# Fitting a minibinder to an archaeal DUF2240 family protein

The binder covers a patch of helices and a connecting loop on its target, an archaeal DUF2240 family protein. This surface mixes leucine, valine, alanine and tyrosine with several polar and charged side chains.

Target sequence: MFHLDQEKRYLVALPFKKRGKSSLKISDFIFALSLDMKWGPPEKVRALLMEAENEGLVRIDGDVVYSNADIEIPVGFKPAPVEGIFERAVRMISSKTGMSRKEIIAMINERQDSLQRLVELDVVALLVARELEIDVSDMAREAYQSLISSASRKAA

Starting minibinder, 65 residues: SRERERRERAEREAAKARRRFLREARRARSRREFRRALQEYILRSPMVNGDPALVLDLFREVQGQ

The predicted pose of the binder on its target:
């Protein structure tokens, strides 16, 4: 059983408040938090939605999410962004090697090309981190769960 | 020794994971299915990070079949 903290409750309410709606397509909800607000990558927004539905803040029916609560958001609320797997891997590589973000991203992109672009960028970043003997066990588990979760929804 | 036993177990698990990948990759009917199998292998097989060229060798092996 997951419990949302107050910041996450505000986060869930924000897309509905900004659009003046009580329901949104899931794609529009993800766009609002991930692209408009740059809170975090789509997989983190999907995880937030699952937590919100589990606690009754929203109801998901098909590709639509319905707000179940009228939450007042404090004036000036600005949520702290969350790191996705790619950004976290880049930060850890930088810490280990001293390379700049730009250099690390270039290296990861070159590796993705050498892998015939068969591997998603997040996973390529984990491969590079593994080569540098960085412990990526938690990130790999998270990426695997995201991969399985995506396949299960399509198969349903 | 204990270290030798750990290494031998890791090698056996890596070989099993590689065989599973090759089986799934050869049966894949789309690029999407192939990529899924490859990424599952990478994410579940910590030994893969010791040889970054291994993934390319696996890809070439599947294509050469």

The binder's second helix lies against target residues L118, V119, E120 and V123 and the helical face bearing A140, Y144 and L147. The following binder loop passes target R130, and the third helix rests on target L115 and L118. All structures here are computed, and each change in binding reflects a model's assessment of the interface rather than a measurement.

## 1. L43E and S45N

Grafting L43E and S45N onto the starting design leaves its predicted grip on the target about the same. Binder L43 nestles among target V123, A140, A143 and Y144, while S45 grazes target R130. Neither replacement makes a lasting contact. The binder adopts a different pose, so the tie does not show that glutamate suits this hydrophobic patch. The starting design is retained.

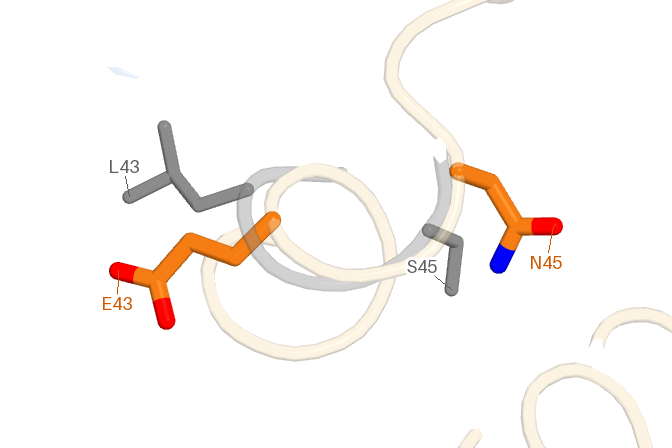
L43E and S45N, with the old binder laid onto the new pose: old side chains are gray, new ones orange, and target residues, blue in other close-ups, are too distant to appear. These views use one predicted model apiece and draw its polar contacts as dashes; the text follows the consensus of the predictions, so the two can differ.

## 2. R31V and F59N

The R31V, F59N variant is expected to bind much as the starting design does. Binder position 31 gives up a hydrogen bond to the backbone of target Q116 and only brushes target L118. Binder N59 still rests on L118 and adds a hydrogen bond to Q116. The loss and gain may cancel, and neither substitution is kept.

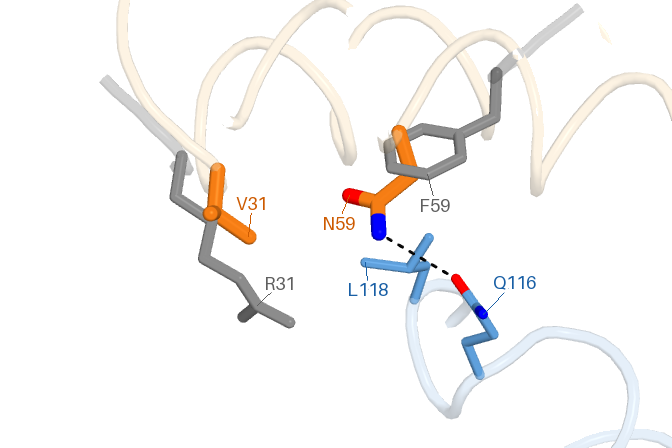
R31V and F59N near target Q116 and L118, with the old binder laid onto the new pose.

## 3. R35H and F59M

Consider R35H with F59M. Relative to the starting design, predicted affinity is lowered. Binder R35 lies against target L118, hydrogen-bonds to its backbone and forms a salt bridge with target E120. Histidine, shorter and mostly uncharged, keeps only the packing. Binder M59 touches target Q116 and L118, but binder R31 and F34 lose their respective contacts with them. Losing the arginine's polar interactions is a plausible cause, though the pair does not isolate it.

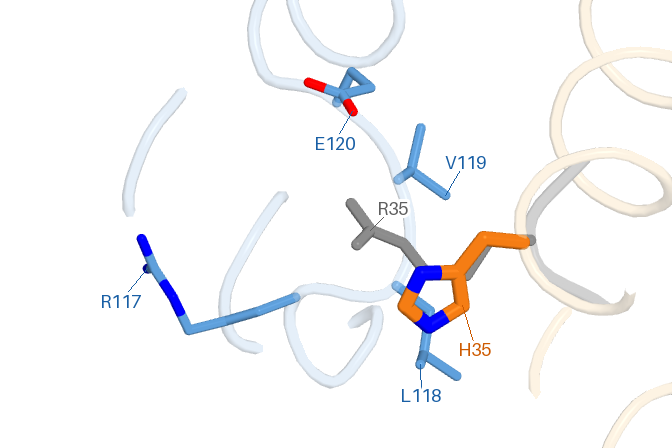
R35H beside target L118, V119 and E120.

## 4. R31W, R35V, Q39A and I42Q

With R31W, R35V, Q39A and I42Q, predicted binding is greatly diminished. The model cannot place this variant reliably, so only the old contacts offer clues. Binder R31, R35 and Q39 hydrogen-bond to the target backbone at Q116, L118 and E120, respectively, and binder I42 sits against target V119, V123 and L127. Replacing them together probably removes both polar anchoring and hydrophobic packing.

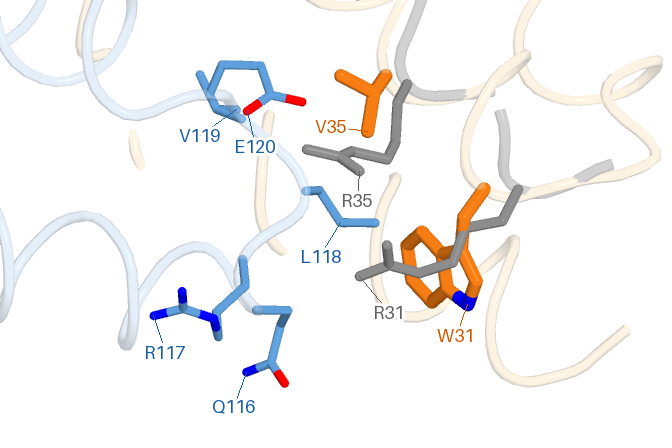
R31W and R35V along target Q116 to E120, with the variant laid onto the earlier pose.

## 5. P46Y and L56N

Here is the prediction for P46Y with L56N: binding is down. In the binder loop, P46 only skims target R130, whereas Y46 lies against target R130, V136 and A140 and hydrogen-bonds to the V136 backbone. In the third helix, L56N trades packing against target L115 for a hydrogen bond to target R111. Binder G50, F59 and Q63 also gain contacts, so the contacts alone do not explain the decline.

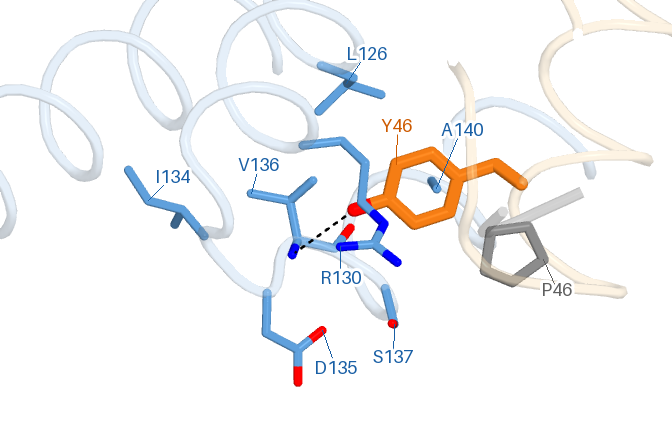
P46Y near target R130, V136 and A140.

## 6. L43M and N49M

The predicted effect of L43M and N49M on binding is strongly negative, and no dependable pose emerges. Methionine preserves the hydrophobic character of binder L43 but changes its shape. At binder loop position 49, it cannot reproduce asparagine's hydrogen bond to the backbone of target R130. Either change, or both, could be responsible.

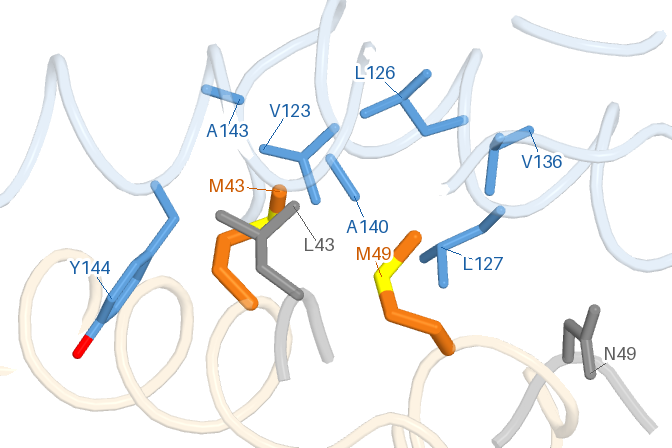
L43M and N49M, with target V123, L127, A140 and Y144.

## 7. R35Y, L43K, P52V and F59W

Grafting R35Y, L43K, P52V and F59W onto the starting design greatly loosens its predicted grip, leaving its placement uncertain. Tyrosine cannot supply binder R35's salt bridge to target E120, and lysine brings a charge to the hydrophobic seat of binder L43. The third-helix residues facing target R111 and L118 change too, so no single substitution can be blamed.

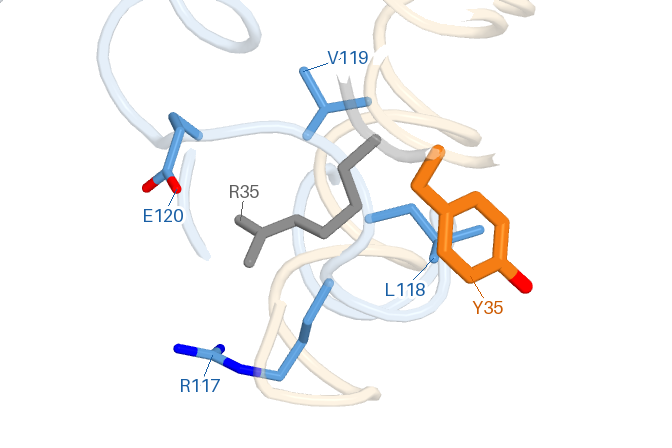
R35Y near target L118 and E120, with the variant laid onto the earlier pose.

## 8. R31E and F59W

The R31E, F59W variant is expected to bind more avidly than the starting design. Binder E31 leans on target L118 in place of arginine's hydrogen bond to the target Q116 backbone, and W59 keeps an aromatic ring against L118. Elsewhere, binder R32 gains packing against target K154, and binder P52 against target S114. Fuller coverage of L118 may help, although the two contributions cannot be separated. Both substitutions carry forward in the best design so far.

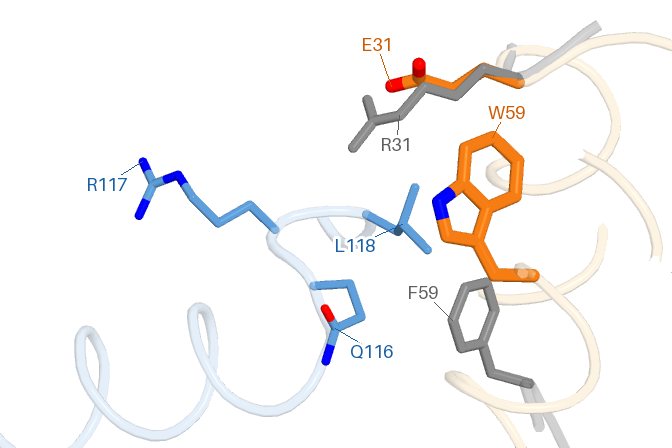
R31E and F59W around target Q116, R117 and L118.

## 9. Q39H and L56I

Consider Q39H with L56I. Relative to the best design so far, predicted affinity is sharply lowered, and the pose is unresolved. Binder Q39 lies against target V119 and E120 and hydrogen-bonds to the E120 backbone, a geometry that histidine's ring may not match. Binder L56, which now rests on target Q116, becomes a β-branched residue that may also fit less well.

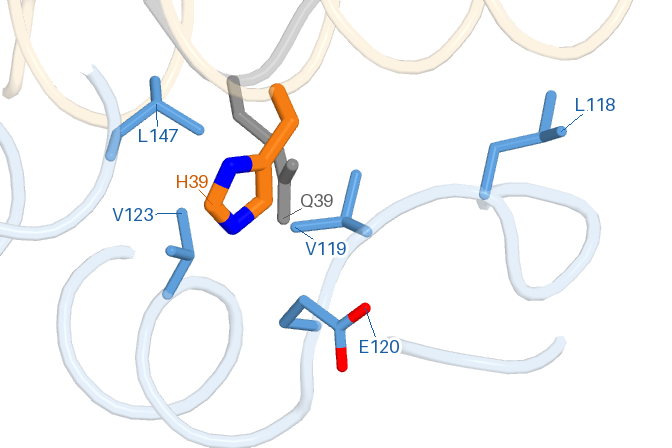
Q39H near target V119, E120 and L147, with the variant laid onto the earlier pose.

## 10. R32K, R36L, L43K and P46T

With R32K, R36L, L43K and P46T, modelled binding is greatly diminished. Beforehand, binder R32 and R36 meet target K154 and A151, and binder P46 grazes target R130. The variant has no trustworthy pose to compare. L43K is again a suspect, since burying a charge beside target V123 and Y144 would be costly, but again it is not tested alone.

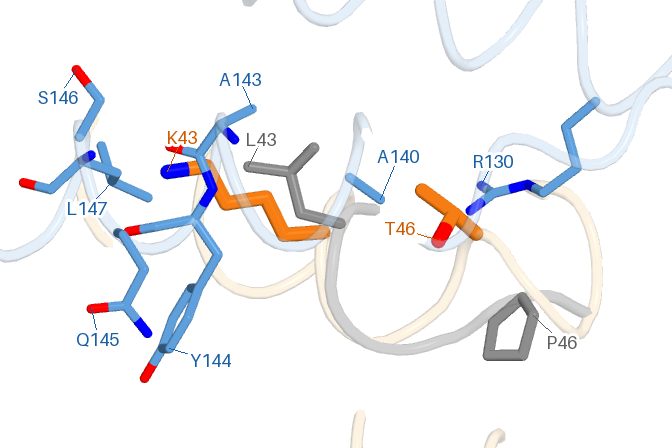
L43K and P46T near target R130, A140 and Y144, with the variant laid onto the earlier pose.

## 11. R35N and Q39F

Here is the prediction for R35N with Q39F: binding is far down, with no reliable placement. These binder positions lie one helical turn apart and together hold the target loop from L118 to E120. Asparagine lacks arginine's reach and charge, and phenylalanine's side chain cannot replace glutamine's hydrogen bond, so that hold probably fails.

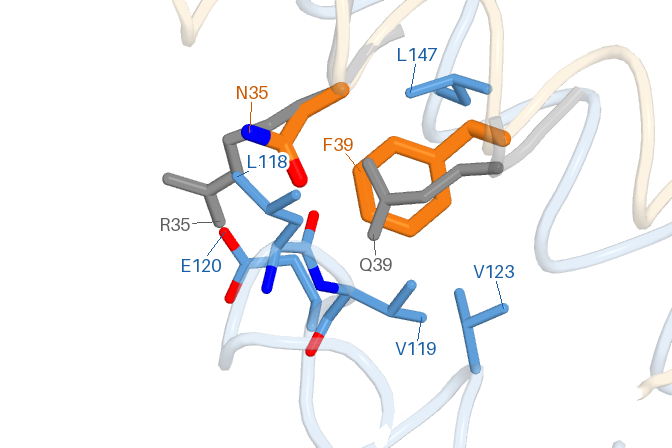
R35N and Q39F near target L118, V119 and E120, with the variant laid onto the earlier pose.

## 12. R35E, R36Y, I42Y and G50Q

The computed effect of R35E, R36Y, I42Y and G50Q on binding is strongly negative, and the new contacts cannot be assigned. In the old pose, binder E35 would face the like charge of target E120, and Y42 might crowd target V119, V123 and L127. The other substitutions put a ring beside target A151 and a side chain where glycine skims target L115 and L127.

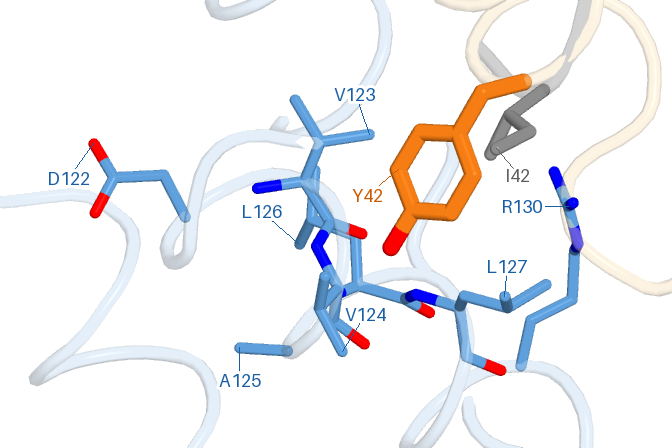
I42Y near target V123, L127 and R130, with the variant laid onto the earlier pose.

## 13. I42R and R44H

Grafting I42R and R44H onto the best design so far greatly loosens its predicted grip. The model settles on no convincing pose. Binder I42 fills a nonpolar site formed by target V119, V123 and L127, which probably suits a charged arginine poorly. R44H may add to the loss by disturbing packing against target Y144.

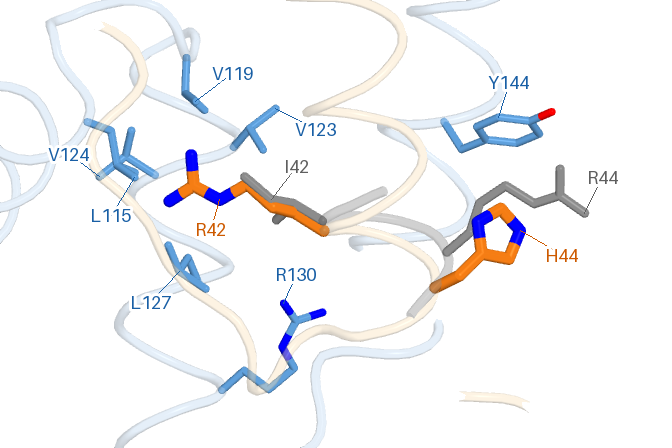
I42R and R44H near target V119, V123, L127 and Y144, with the variant laid onto the earlier pose.

## 14. E40F and V55F

The E40F, V55F variant is expected to bind less avidly than the best design so far. Binder F40 retains contact with target Y144 and L147 and also reaches I148, but F55 loses valine's contact with target L115. Binder R32, V48 and P52 lose their respective contacts with target K154, R130 and S114. The added bulk may unsettle the wider interface.

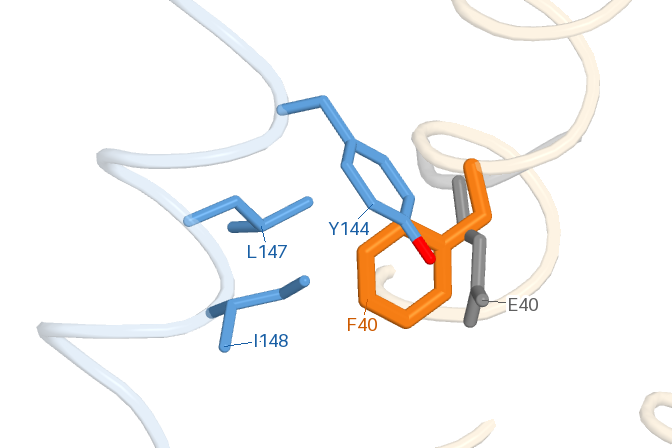
E40F beside target Y144, L147 and I148.

## 15. R36Y and L43H

Consider R36Y with L43H. Relative to the best design so far, predicted affinity is much lower, and the binding arrangement is uncertain. Histidine is more polar and rigid than binder L43 and may fit poorly among target V123, A140, A143 and Y144. The tyrosine replacing binder R36, next to target A151, could also contribute.

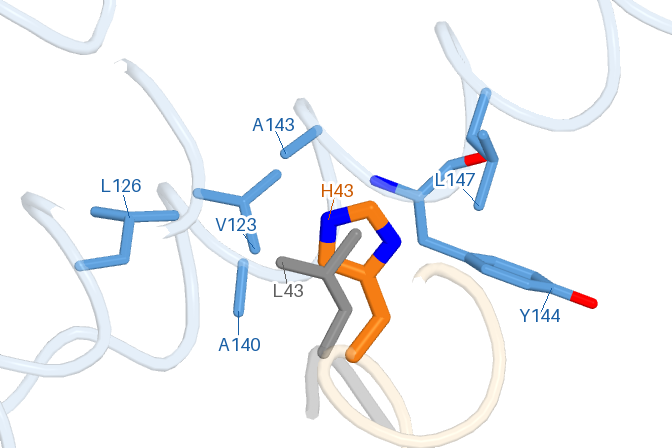
L43H among target V123, A140, A143 and Y144, with the variant laid onto the earlier pose.

## 16. R36L and L56R

With R36L and L56R, predicted binding is enhanced. Binder L36 keeps the contact with target A151 and adds target L147, which binder Q39 now touches too. Binder R56 rests against target Q116, as leucine does before it. Better hydrophobic coverage of L147 is a reasonable explanation, though R36L is not isolated. Both substitutions carry forward, which also suggests that R36L alone does not account for the drop in variant 10.

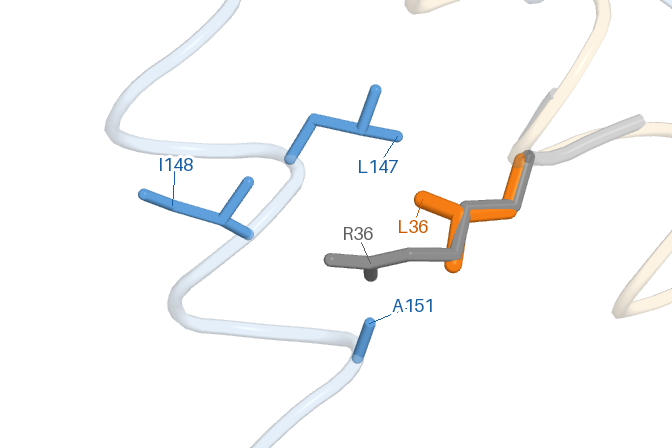
R36L beside target L147, I148 and A151.

## 17. E40V, V48L, G50L and E61R

Here is the prediction for E40V, V48L, G50L and E61R: binding is up. Binder V40 stays against target Y144 while shedding a charge. In the binder loop, L48 presses against target R130 in place of V48's backbone hydrogen bond, and the backbone of S45 gains a bond to that arginine. Binder L50 only brushes target L115, and R61, like E61, makes no persistent contact. A less polar surface at Y144 and a better fit around R130 may both help. All four substitutions are kept.

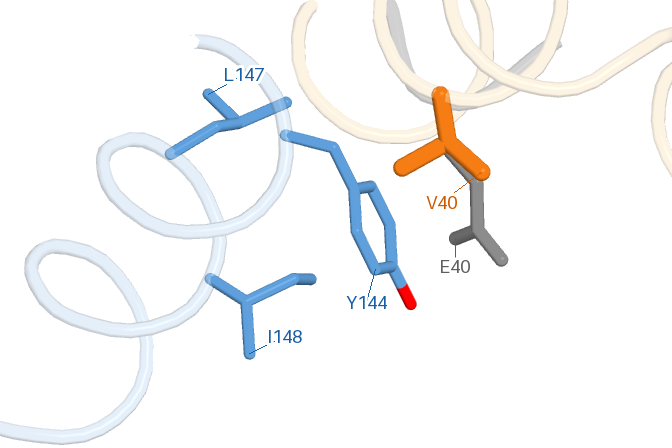
E40V beside target Y144, L147 and I148.

## What this target wants from a binder

Variant 17 is the best design overall, with predicted binding far better than the starting design's and a confidently modelled interface. It carries R31E, R36L, E40V, V48L, G50L, L56R, F59W and E61R.

Final sequence: SRERERRERAEREAAKARRRFLREARRARSEREFRLALQVYILRSPMLNLDPALVRDLWRRVQGQ

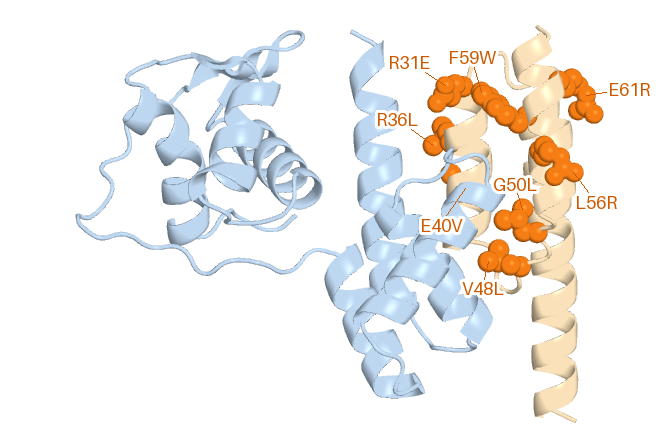
The final complex, with the target pale blue, the binder pale orange and side chains that differ from the start as orange spheres.

The predictions favor keeping the center of the binder's second helix. There, R35 and Q39 supply long polar side chains that bond to the target backbone at L118 and E120, with R35 also pairing with E120's charge. Binder I42 and L43 supply aliphatic side chains for the hydrophobic surface around target V123. Every variant that alters any of these four has weaker predicted binding, except the one containing L43E, which ties in a different pose.

Around this center, the predictions favor nonpolar binder residues at 36 and 40 against target L147 and Y144, a small hydrophobic V55 against target L115, and E31, F34 and aromatic W59 around target L118. The binder loop offers its backbone and L48 to target R130. Because the substitutions come in groups, these individual preferences remain inferences.

The predictions argue against removing the polar anchors, or putting charged or aromatic side chains at binder positions 42 and 43 in this pose. They also caution against judging a bulky residue by its new contacts: the variants with binder Y46 and F40 both gain local packing, yet are predicted to bind less well.